# Antibody Variants Against a TOBE Domain Protein

The target was a TOBE domain protein from Chlorobiaceae: MNRLSAVISSIDQYESLFMLELDASGITLEMLLFDLQPFFRTGSSVQVLFKETEVALAKGLAEETSFSNIFPAIITAIKKGRILAEISLQSKAGSMGSIITMKAAMRLGLQIHDEVTVLVKASQLSLEALP

The starting antibody Fv, numbered sequentially along each chain, was: VH: QVQLVQSGAEVKKPGSSVKVSCKASGYTWDILSFEWVRQAPGQGLEWMGIIRIITGTTDYNQRFKGRVTITADESTSTAYMELSSLRSEDTAVYYCARGGFGGWREPALWGQGTLVTVSS VL: DIVMTQTPLSLSVTPGQPASISCRSSQSVQVSPRHNRLHWYLQKPGQSPQLLIYEASNRASGVPDRFSGSGSGTDFTLKISRVEAEDVGVYYCMQSLEYPKTFGQGTKLEIK

Predicted structure:
């Protein structure tokens, strides 16, 4: 489970649907929720949660995608399995992991210190209150 | 858009040091590293080193044998290259560079260059 | 260090004619079947270098279609289908497989 510290910068609501923008160390994140606890509001400090298996990676510009969360990161470690590759990443928003297939990692030619584009859908992010 | 703006030209004596700055201005969300490349008059391009500002790690061209130090200040999006024990053959234009969006190791965005002249 | 060798070192071309520049590396710069750590730069007179082609064959943003790259492993080619006056400058290949990153000697392109 990936965790990024962020501050809620805006909340837009239509019916039961909430669209949030968050600031994570200068990176703007977008999050789509179908329920928002009332104690979350603009200015709240939160943890943004998302699964490593939901982190897509691209080389180059990823301009024409439906991903709402697009930002660069540097590969800090690669753990290769037979079927899966675990990619450790550092971004301005914090450390995170991505789990992709070994076939995808080979196709992308991923190496430690490579810069890649991180792609995460708005619906794949969730909130956790700080303790 | 992002620009890399370097410090001005310098004239130095042999044996001294020079420190060249490179400031990223504009929207800097995609700047994770800075590289330095130099070009002596009438010569080709020579890669000097890299700093990855979000991890703090560096790699240097061994040809400089510890004479080069690359540092950065992430809060100001500024990189610095210091070359010590200057010799006349260090006379060159010094470029900073940064790869484009999406994690290229190769630089796609370059500063304007800083001429460093080493003469007695 | 990986040595990058360009041929020719100088090229004089009539406008509208094609040009071709070869780059050979002293060892393979291929990281996977489809990824080569080989790139092409143009340095126009009095300017900083600019990226033309990354990973052998991909045009950088804003680079005209008349520029194309090909090759793999150790042998790479940059082609300009129809040379224009603004194409004048020095062309460099560069490898980013290993540190130090290294450039070819450069190929100076001139208009006849």
């Amino acid at each position: 489970m990936n965790r990024l510290s962020a501050v809620i910068s805006s909340i837009d609501q239509y019916e039961s649907l909430f669209m949030l923008e968050l600031d994570a160390s200068g990176i703007t994140l977008e999050m789509l929720l179908f329920d928002l606890q009332p104690f979350f509001r603009t200015g709240s400090s939160v943890q943004v949660l998302f699964k490593e298996t939901e982190v897509a990676l691209a080389k180059g510009l990823a301009e024409e995608t439906s991903f709402s969360n697009i930002f660069p990161a540097i590969i800090t470690a690669i753990k290769k399995g037979r079927i899966l590759a675990e990619i450790s990443l550092q971004s301005k928003a914090g450390s995170m992991g991505s789990i992709i297939t070994m076939k995808a990692a080979m196709r992308l030619g991923l190496q430690i210190h490579d810069e890649v584009t991180v792609l995460v859908k708005a619906s794949q992010l969730s909130l956790e209150a700080l303790p | 858009q992002v620009q890399l703006v370097q410090s001005g030209a310098e004239v130095k004596k042999p044996g001294s040091s020079v420190k060249v700055s490179c400031k990223a201005s504009g929207y800097t969300w995609d700047i994770l590293s800075f590289e330095w490349v130099r070009q002596a008059p009438g010569q080709g391009l020579e890669w000097m080193g890299i700093i990855r500002i979000i991890t703090g790690t560096t790699d240097y061209n061994q040809r400089f044998k510890g004479r080069v130090t690359i540092t950065a200040d992430e809060s100001t999006s500024t990189a610095y290259m210091e070359l010590s024990s200057l010799r006349s053959e260090d006379t060159a234009v010094y470029y900073c560079a940064r790869g484009g969006f999406g994690g290229w190791r190769e630089p796609a965005l370059w500063g304007q260059g800083t001429l460093v002249t080493v003469s007695s | 260090d990986i040595v990058m060798t360009q041929t020719p070192l100088s090229l004089s071309v009539t406008p509208g004619q094609p040009a071709s520049i070869s780059c050979r590396s002293s060892q393979s710069v291929q990281v996977s079947p489809r990824h080569n750590r080989l790139h092409w730069y143009l340095q126009k007179p009095g300017q900083s270098p600019q990226l033309l082609i990354y990973e052998a064959s991909n045009r950088a943003s804003g680079v005209p279609d008349r520029f194309s790259g090909s090759g793999s492993g150790t042998d790479f080619t940059l082609k300009i289908s129809r040379v224009e006056a603004e194409d004048v400058g020095v062309y460099y290949c560069m490898q980013s497989l290993e540190y130090p990153k290294t450039f070819g000697q450069g190929t100076k392109l001139e208009i006849k």

All structures and effects on binding were computed rather than measured.

## Trial 1: Heavy-chain Ser33→Asp and Arg52→Tyr

Heavy-chain Ser33, hydrogen-bonded to target Glu115, became aspartate, and heavy-chain Arg52, lying against target Ile74 and His113, became tyrosine. Here the substitutions sharply lowered predicted binding, and the starting design remained the current lead. The complex could not be modelled reliably. Repulsion between the aspartate and Glu115 was plausible, but neither change was tested alone.

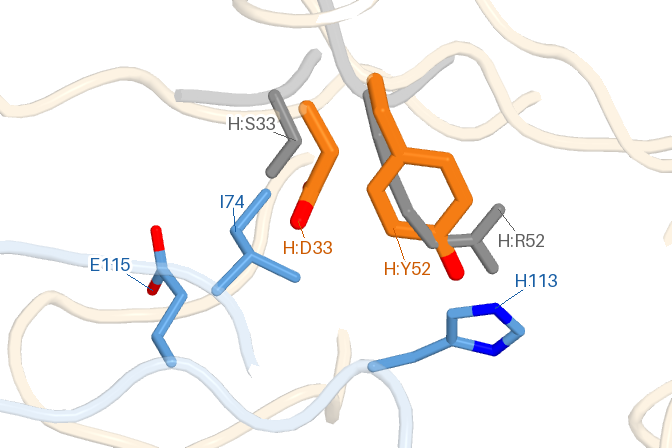
Heavy-chain Ser33→Asp and Arg52→Tyr, with old side chains gray, new ones orange, and target Ile74, His113 and Glu115 blue. The close-ups each come from a single predicted structure, whose polar contacts are dashed; only those that persist from model to model count as bonds in the text.

## Trial 2: Heavy-chain Phe101→Val

Heavy-chain Phe101→Val removed a ring that touched target Leu61 and Thr117. The substitution was predicted to be roughly binding-neutral and was not kept. Valine still reached Leu61 but not Thr117, suggesting that the latter contact added little.

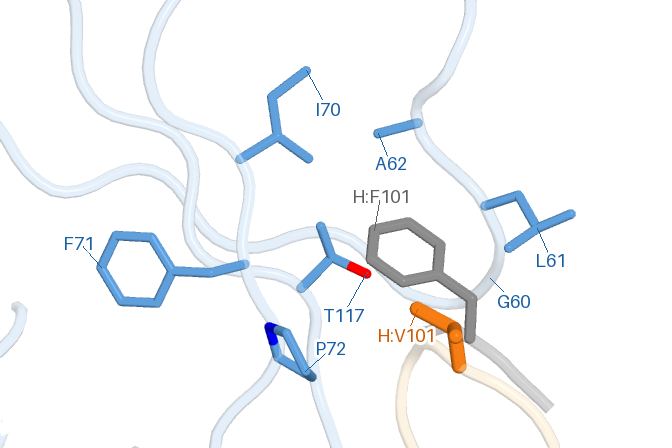
Heavy-chain Phe101→Val near target Leu61, Pro72 and Thr117.

## Trial 3: Heavy-chain Trp104→Tyr and light-chain Ser32→Asn

Heavy-chain Trp104, resting on target Lys59, became tyrosine, and light-chain Ser32, hydrogen-bonded to the target Met106 backbone, became asparagine. When both were introduced into the current lead, predicted binding improved, and both were carried forward. Tyrosine only grazed target Gly60, asparagine preserved the backbone bond, and light-chain Arg34 gained contact with target Arg107. That added packing may have helped, although neither substitution could be credited separately.

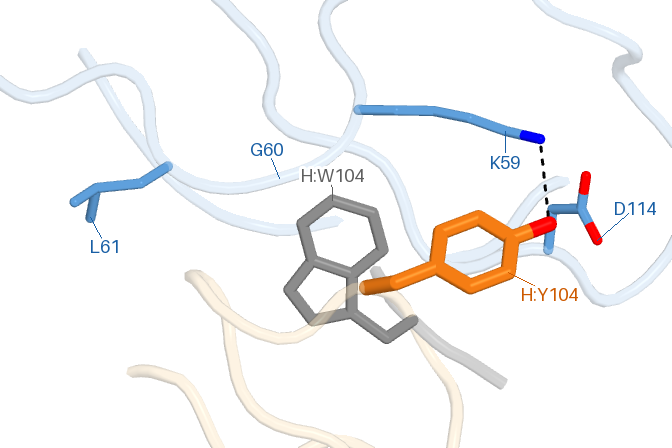
Heavy-chain Trp104→Tyr near target Lys59, Gly60, Leu61 and Asp114.

## Trial 4: Heavy-chain Ile31→Glu

Heavy-chain Ile31→Glu altered a residue whose backbone hydrogen-bonded to target Lys92. The substitution compromised predicted affinity and was dropped. Glutamate lay against target Pro72 without making that bond. Elsewhere, heavy-chain Phe101 gained contact with target Leu61, while light-chain Arg34 left target Arg107. Exchanging a hydrogen bond for a charge beside a nonpolar ring was probably unfavorable.

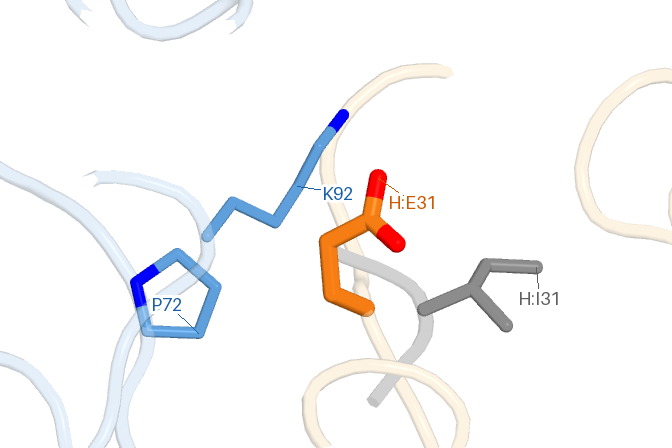
Heavy-chain Ile31→Glu with target Pro72 and Lys92.

## Trial 5: Heavy-chain Ile54→Val

Heavy-chain Ile54→Val shortened a side chain nestled among target Ile74, Gln90, Ser91 and Lys92. The variant was expected to bind more tightly than the current lead, and replaced it. Valine touched the same residues, so the contacts did not explain the gain.

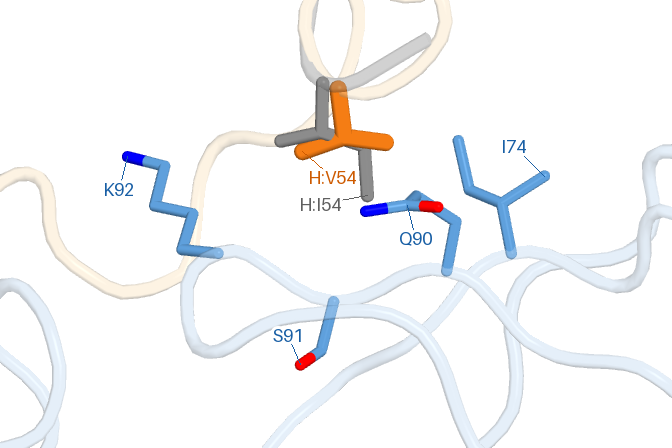
Heavy-chain Ile54→Val among target Ile74, Gln90, Ser91 and Lys92.

## Trial 6: Heavy-chain Arg52→Trp

Heavy-chain Arg52, packed against the target's strand residues Ile74 and His113, became tryptophan. Here the substitution raised predicted binding and was retained. Tryptophan kept both partners, and its broad, rigid ring probably covered them better than a flexible, charged chain had. Salt bridges also changed: one formed between heavy-chain Arg98 and target Glu115, while that between light-chain Glu55 and target Lys59 disappeared.

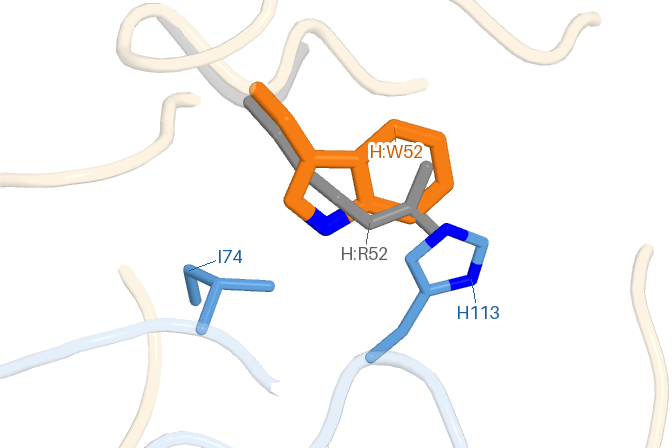
Heavy-chain Arg52→Trp beside target Ile74 and His113.

## Trial 7: Heavy-chain Leu32→Trp

Heavy-chain Leu32→Trp enlarged a residue surrounded by target Pro72, Ala73, Ile74, Lys92 and Glu115. The substitution was a large loss for predicted binding and was discarded. Tryptophan merely brushed Glu115. Heavy-chain Ser33 gained a hydrogen bond to that glutamate, but heavy-chain Trp29 and Tyr104 lost their packing with target Phe71 and Lys59, respectively. The ring was probably too bulky for the space leucine had filled.

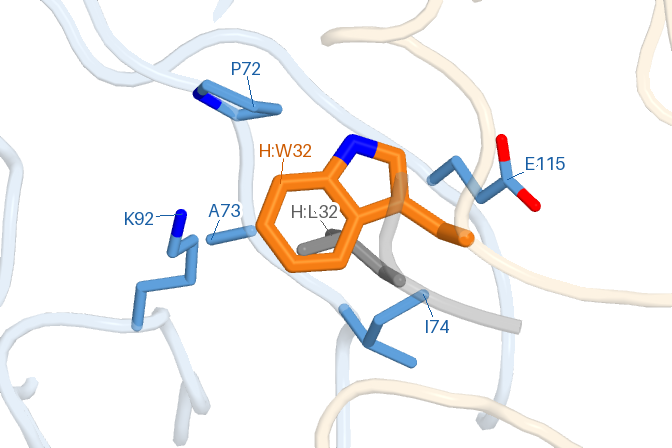
Heavy-chain Leu32→Trp with target Pro72, Ala73, Ile74, Lys92 and Glu115.

## Trial 8: Heavy-chain Arg98→Lys and light-chain Val31→Asn

Heavy-chain Arg98, salt-bridged to target Glu115, became lysine, and light-chain Val31, in faint contact with target Gly109, Leu110 and Gln111, became asparagine. When the pair entered the current lead, modelled binding improved, and both were kept. Lysine made no lasting target contact, and asparagine skimmed the same loop as valine had. The contacts offered no clear reason for the improvement.

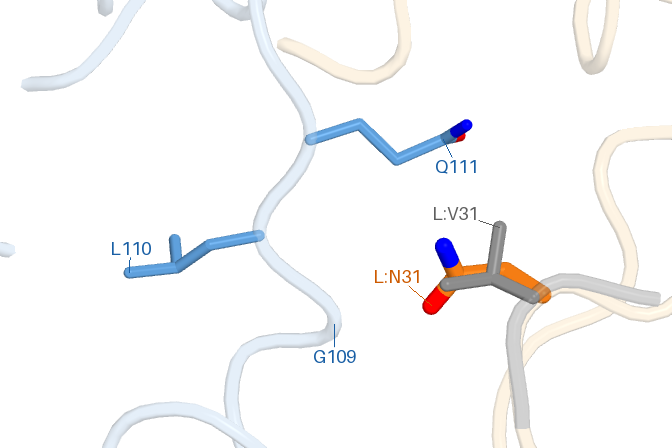
Light-chain Val31→Asn near target Gly109, Leu110 and Gln111.

## Trial 9: Light-chain His35→Asn

Light-chain His35→Asn replaced a ring that lay against target Arg107, Leu108 and Gly109 and hydrogen-bonded to the backbones of Arg107 and Gly109. The substitution reduced computed affinity and was rejected. Asparagine retained only the packing with Gly109, and heavy-chain Gly103 and Arg105 also lost contacts. New polar contacts from light-chain Glu55 and Ser96 did not compensate. Asparagine probably lacked the reach and surface to hold this target segment.

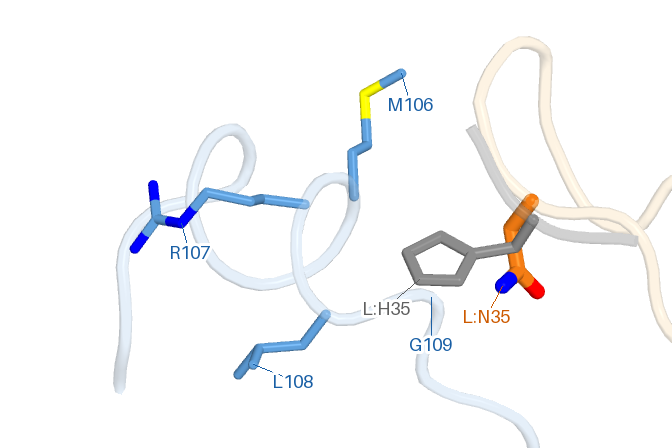
Light-chain His35→Asn beside target Met106, Arg107, Leu108 and Gly109.

## Trial 10: Heavy-chain Tyr104→Asp and light-chain Arg34→Asn

Heavy-chain Tyr104, which by now rested on target Lys59 and hydrogen-bonded to the target Leu108 backbone, became aspartate. Light-chain Arg34, alongside target Arg107, became asparagine. The variant was expected to bind more weakly than the current lead and was set aside. Neither new residue held on to the target, and heavy-chain Gly103 and Arg105 lost contacts, although hydrogen bonds formed elsewhere. Both replacements may have been too short to reach the former partners.

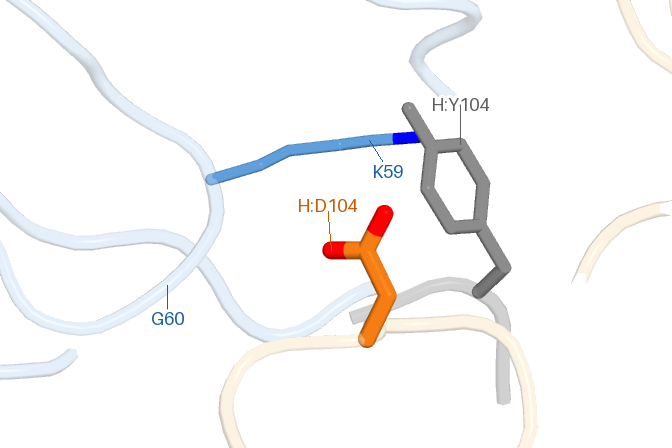
Heavy-chain Tyr104→Asp near target Lys59 and Gly60, with the old binder laid onto the new pose.

## Trial 11: Heavy-chain Val54→Leu and Gly103→His

Heavy-chain Val54, touching target Ile74, Gln90, Ser91 and Lys92, became leucine. Heavy-chain Gly103, whose backbone hydrogen-bonded to target Lys59, became histidine. Here the pair lowered predicted binding and was not adopted. Leucine lost Ile74, while histidine gave up the backbone bond and only grazed target Glu115. Despite some gains nearby, heavy-chain Ile31 and Leu32 lost their hold on Lys92. Added bulk at either position may have displaced the loops.

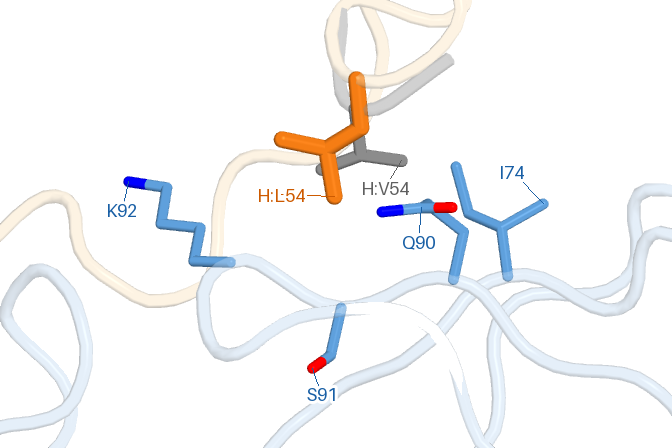
Heavy-chain Val54→Leu with target Ile74, Gln90, Ser91 and Lys92.

## Trial 12: Heavy-chain Leu32→Tyr and light-chain Arg34→Ile

Heavy-chain Leu32, still seated among target Pro72, Ala73, Ile74, Lys92 and Glu115, became tyrosine, and light-chain Arg34, against target Arg107, became isoleucine. The combination was a large loss for modelled binding, leaving the current lead unchanged. Tyrosine kept only Pro72 and Glu115, and isoleucine scarcely reached target Met106 and Arg107. Heavy-chain Thr28, Ile31 and Gly103 lost their backbone hydrogen bonds to the target. Together with Leu32→Trp, this suggested that large rings fitted poorly here, although the light-chain change may have contributed.

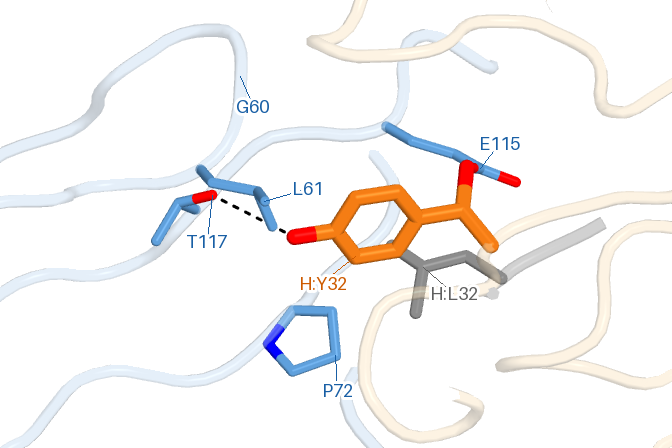
Heavy-chain Leu32→Tyr near target Leu61, Pro72 and Glu115, with the old binder laid onto the new pose.

## Trial 13: Heavy-chain Trp52→Asn and light-chain His35→Trp

Heavy-chain Trp52, covering target Ile74 and His113, became asparagine, and light-chain His35, engaged with target Arg107 through Gly109, became tryptophan. When both were introduced, predicted binding was greatly weakened, and neither was kept. Asparagine touched only Ile74, and tryptophan retained only the bond to the Arg107 backbone. The antibody shifted, bringing light-chain Tyr99 onto His113 but costing heavy-chain Leu32, Val54 and Gly103 contacts. Lost surface at one site, crowding at the other, or both could have been responsible.

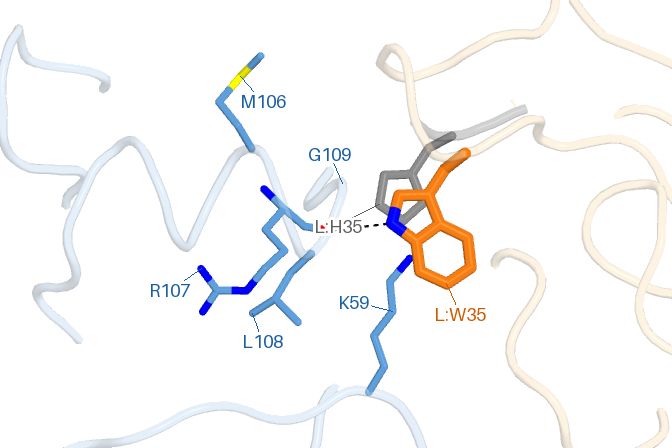
Light-chain His35→Trp with target Lys59 and Met106 through Gly109.

## Trial 14: Heavy-chain Arg105→Ser and light-chain Leu97→Tyr

Heavy-chain Arg105→Ser removed a side chain that lay against target Gln111, hydrogen-bonded to the target Ile112 backbone and salt-bridged to target Asp114. Light-chain Leu97→Tyr altered a residue whose backbone hydrogen-bonded to Gln111. The substitutions compromised predicted affinity and were dropped. Serine bonded instead to the target Glu115 backbone, tyrosine preserved the Gln111 bond, and heavy-chain Gly103 and Tyr104 lost hydrogen bonds. Losing arginine's reach and charge seemed the likelier cause, though it was not isolated.

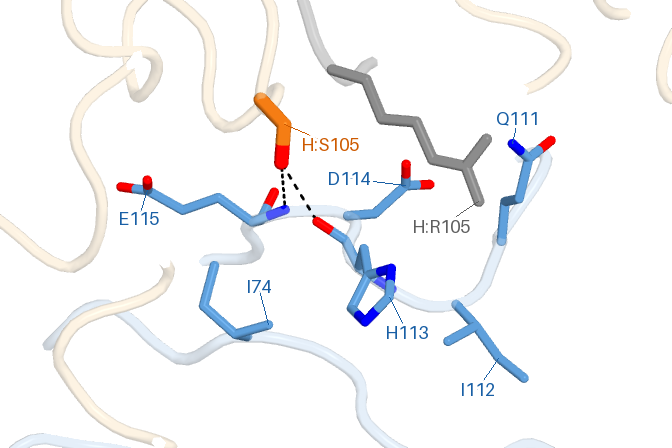
Heavy-chain Arg105→Ser near target Gln111, Ile112, Asp114 and Glu115.

## Trial 15: Heavy-chain Thr28→Gln and light-chain Leu97→Glu

Heavy-chain Thr28→Gln and light-chain Leu97→Glu changed residues whose backbones hydrogen-bonded to target Lys92 and Gln111, respectively. The variant was expected to bind more weakly than the current lead and was not retained. Glutamine kept the backbone bond, and glutamate bonded to Gln111 through its side chain. Other contacts appeared, but heavy-chain Gly103 and Tyr104 lost hydrogen bonds, and light-chain Asn32 lost its packing with target Met106. The cost may therefore have been indirect.

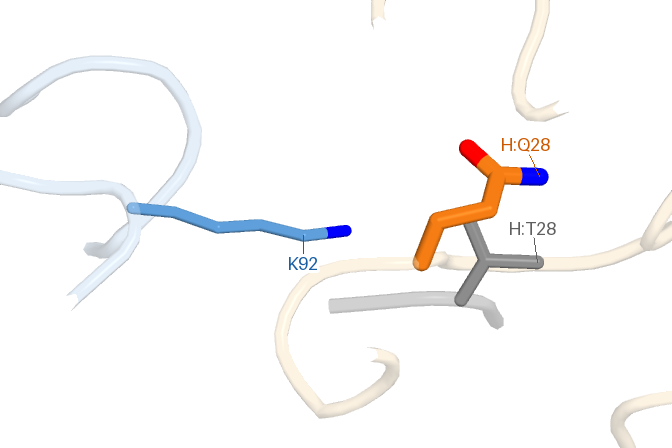
Heavy-chain Thr28→Gln beside target Lys92.

## The final design

The best design was that of trial 8, predicted to bind far better than the start. It carried heavy-chain Arg52→Trp, Ile54→Val, Arg98→Lys and Trp104→Tyr, with light-chain Val31→Asn and Ser32→Asn.

Its sequence was: VH: QVQLVQSGAEVKKPGSSVKVSCKASGYTWDILSFEWVRQAPGQGLEWMGIIWIVTGTTDYNQRFKGRVTITADESTSTAYMELSSLRSEDTAVYYCAKGGFGGYREPALWGQGTLVTVSS VL: DIVMTQTPLSLSVTPGQPASISCRSSQSVQNNPRHNRLHWYLQKPGQSPQLLIYEASNRASGVPDRFSGSGSGTDFTLKISRVEAEDVGVYYCMQSLEYPKTFGQGTKLEIK

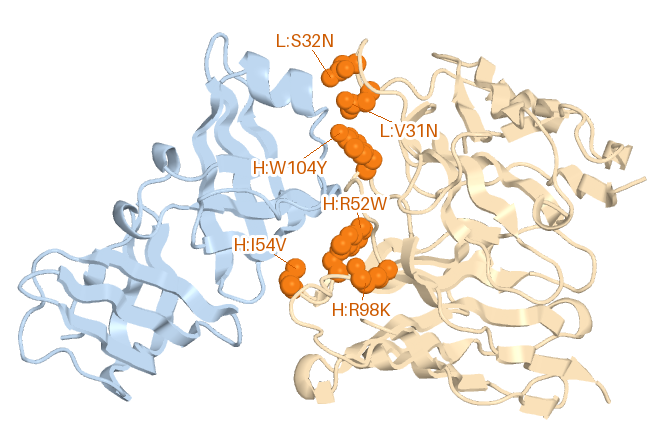
The final complex, with the target pale blue, the antibody pale orange and the side chains that differ from the start as orange spheres.

## What this target wanted from a binder

On the target strands around Ile74, the predictions favored closely fitted hydrophobic side chains: leucine at heavy-chain position 32, tryptophan at 52 and the small, branched valine at 54. The backbones of heavy-chain Thr28 and Ile31 held target Lys92 alongside them.

Around target Lys59 and Met106 through Asp114, the predictions favored residues that combined packing with polar bonds, often to the target backbone. Light-chain His35 had the clearest support. Heavy-chain Gly103, Tyr104 and the long, cationic Arg105, along with light-chain Asn32 and Arg34, were supported only by paired substitutions. Light-chain Arg37, salt-bridged to target Asp114, was never varied.

The predictions disfavored large rings at heavy-chain position 32, glutamate at heavy-chain 31 and asparagine at light-chain 35. Less certainly, they argued against aspartate at heavy-chain 33 or 104 and against shortening heavy-chain 105. Many weaker-scoring variants also lost contacts along heavy-chain residues 103 to 105, so the favored designs were those that fitted each site while keeping this loop against the target.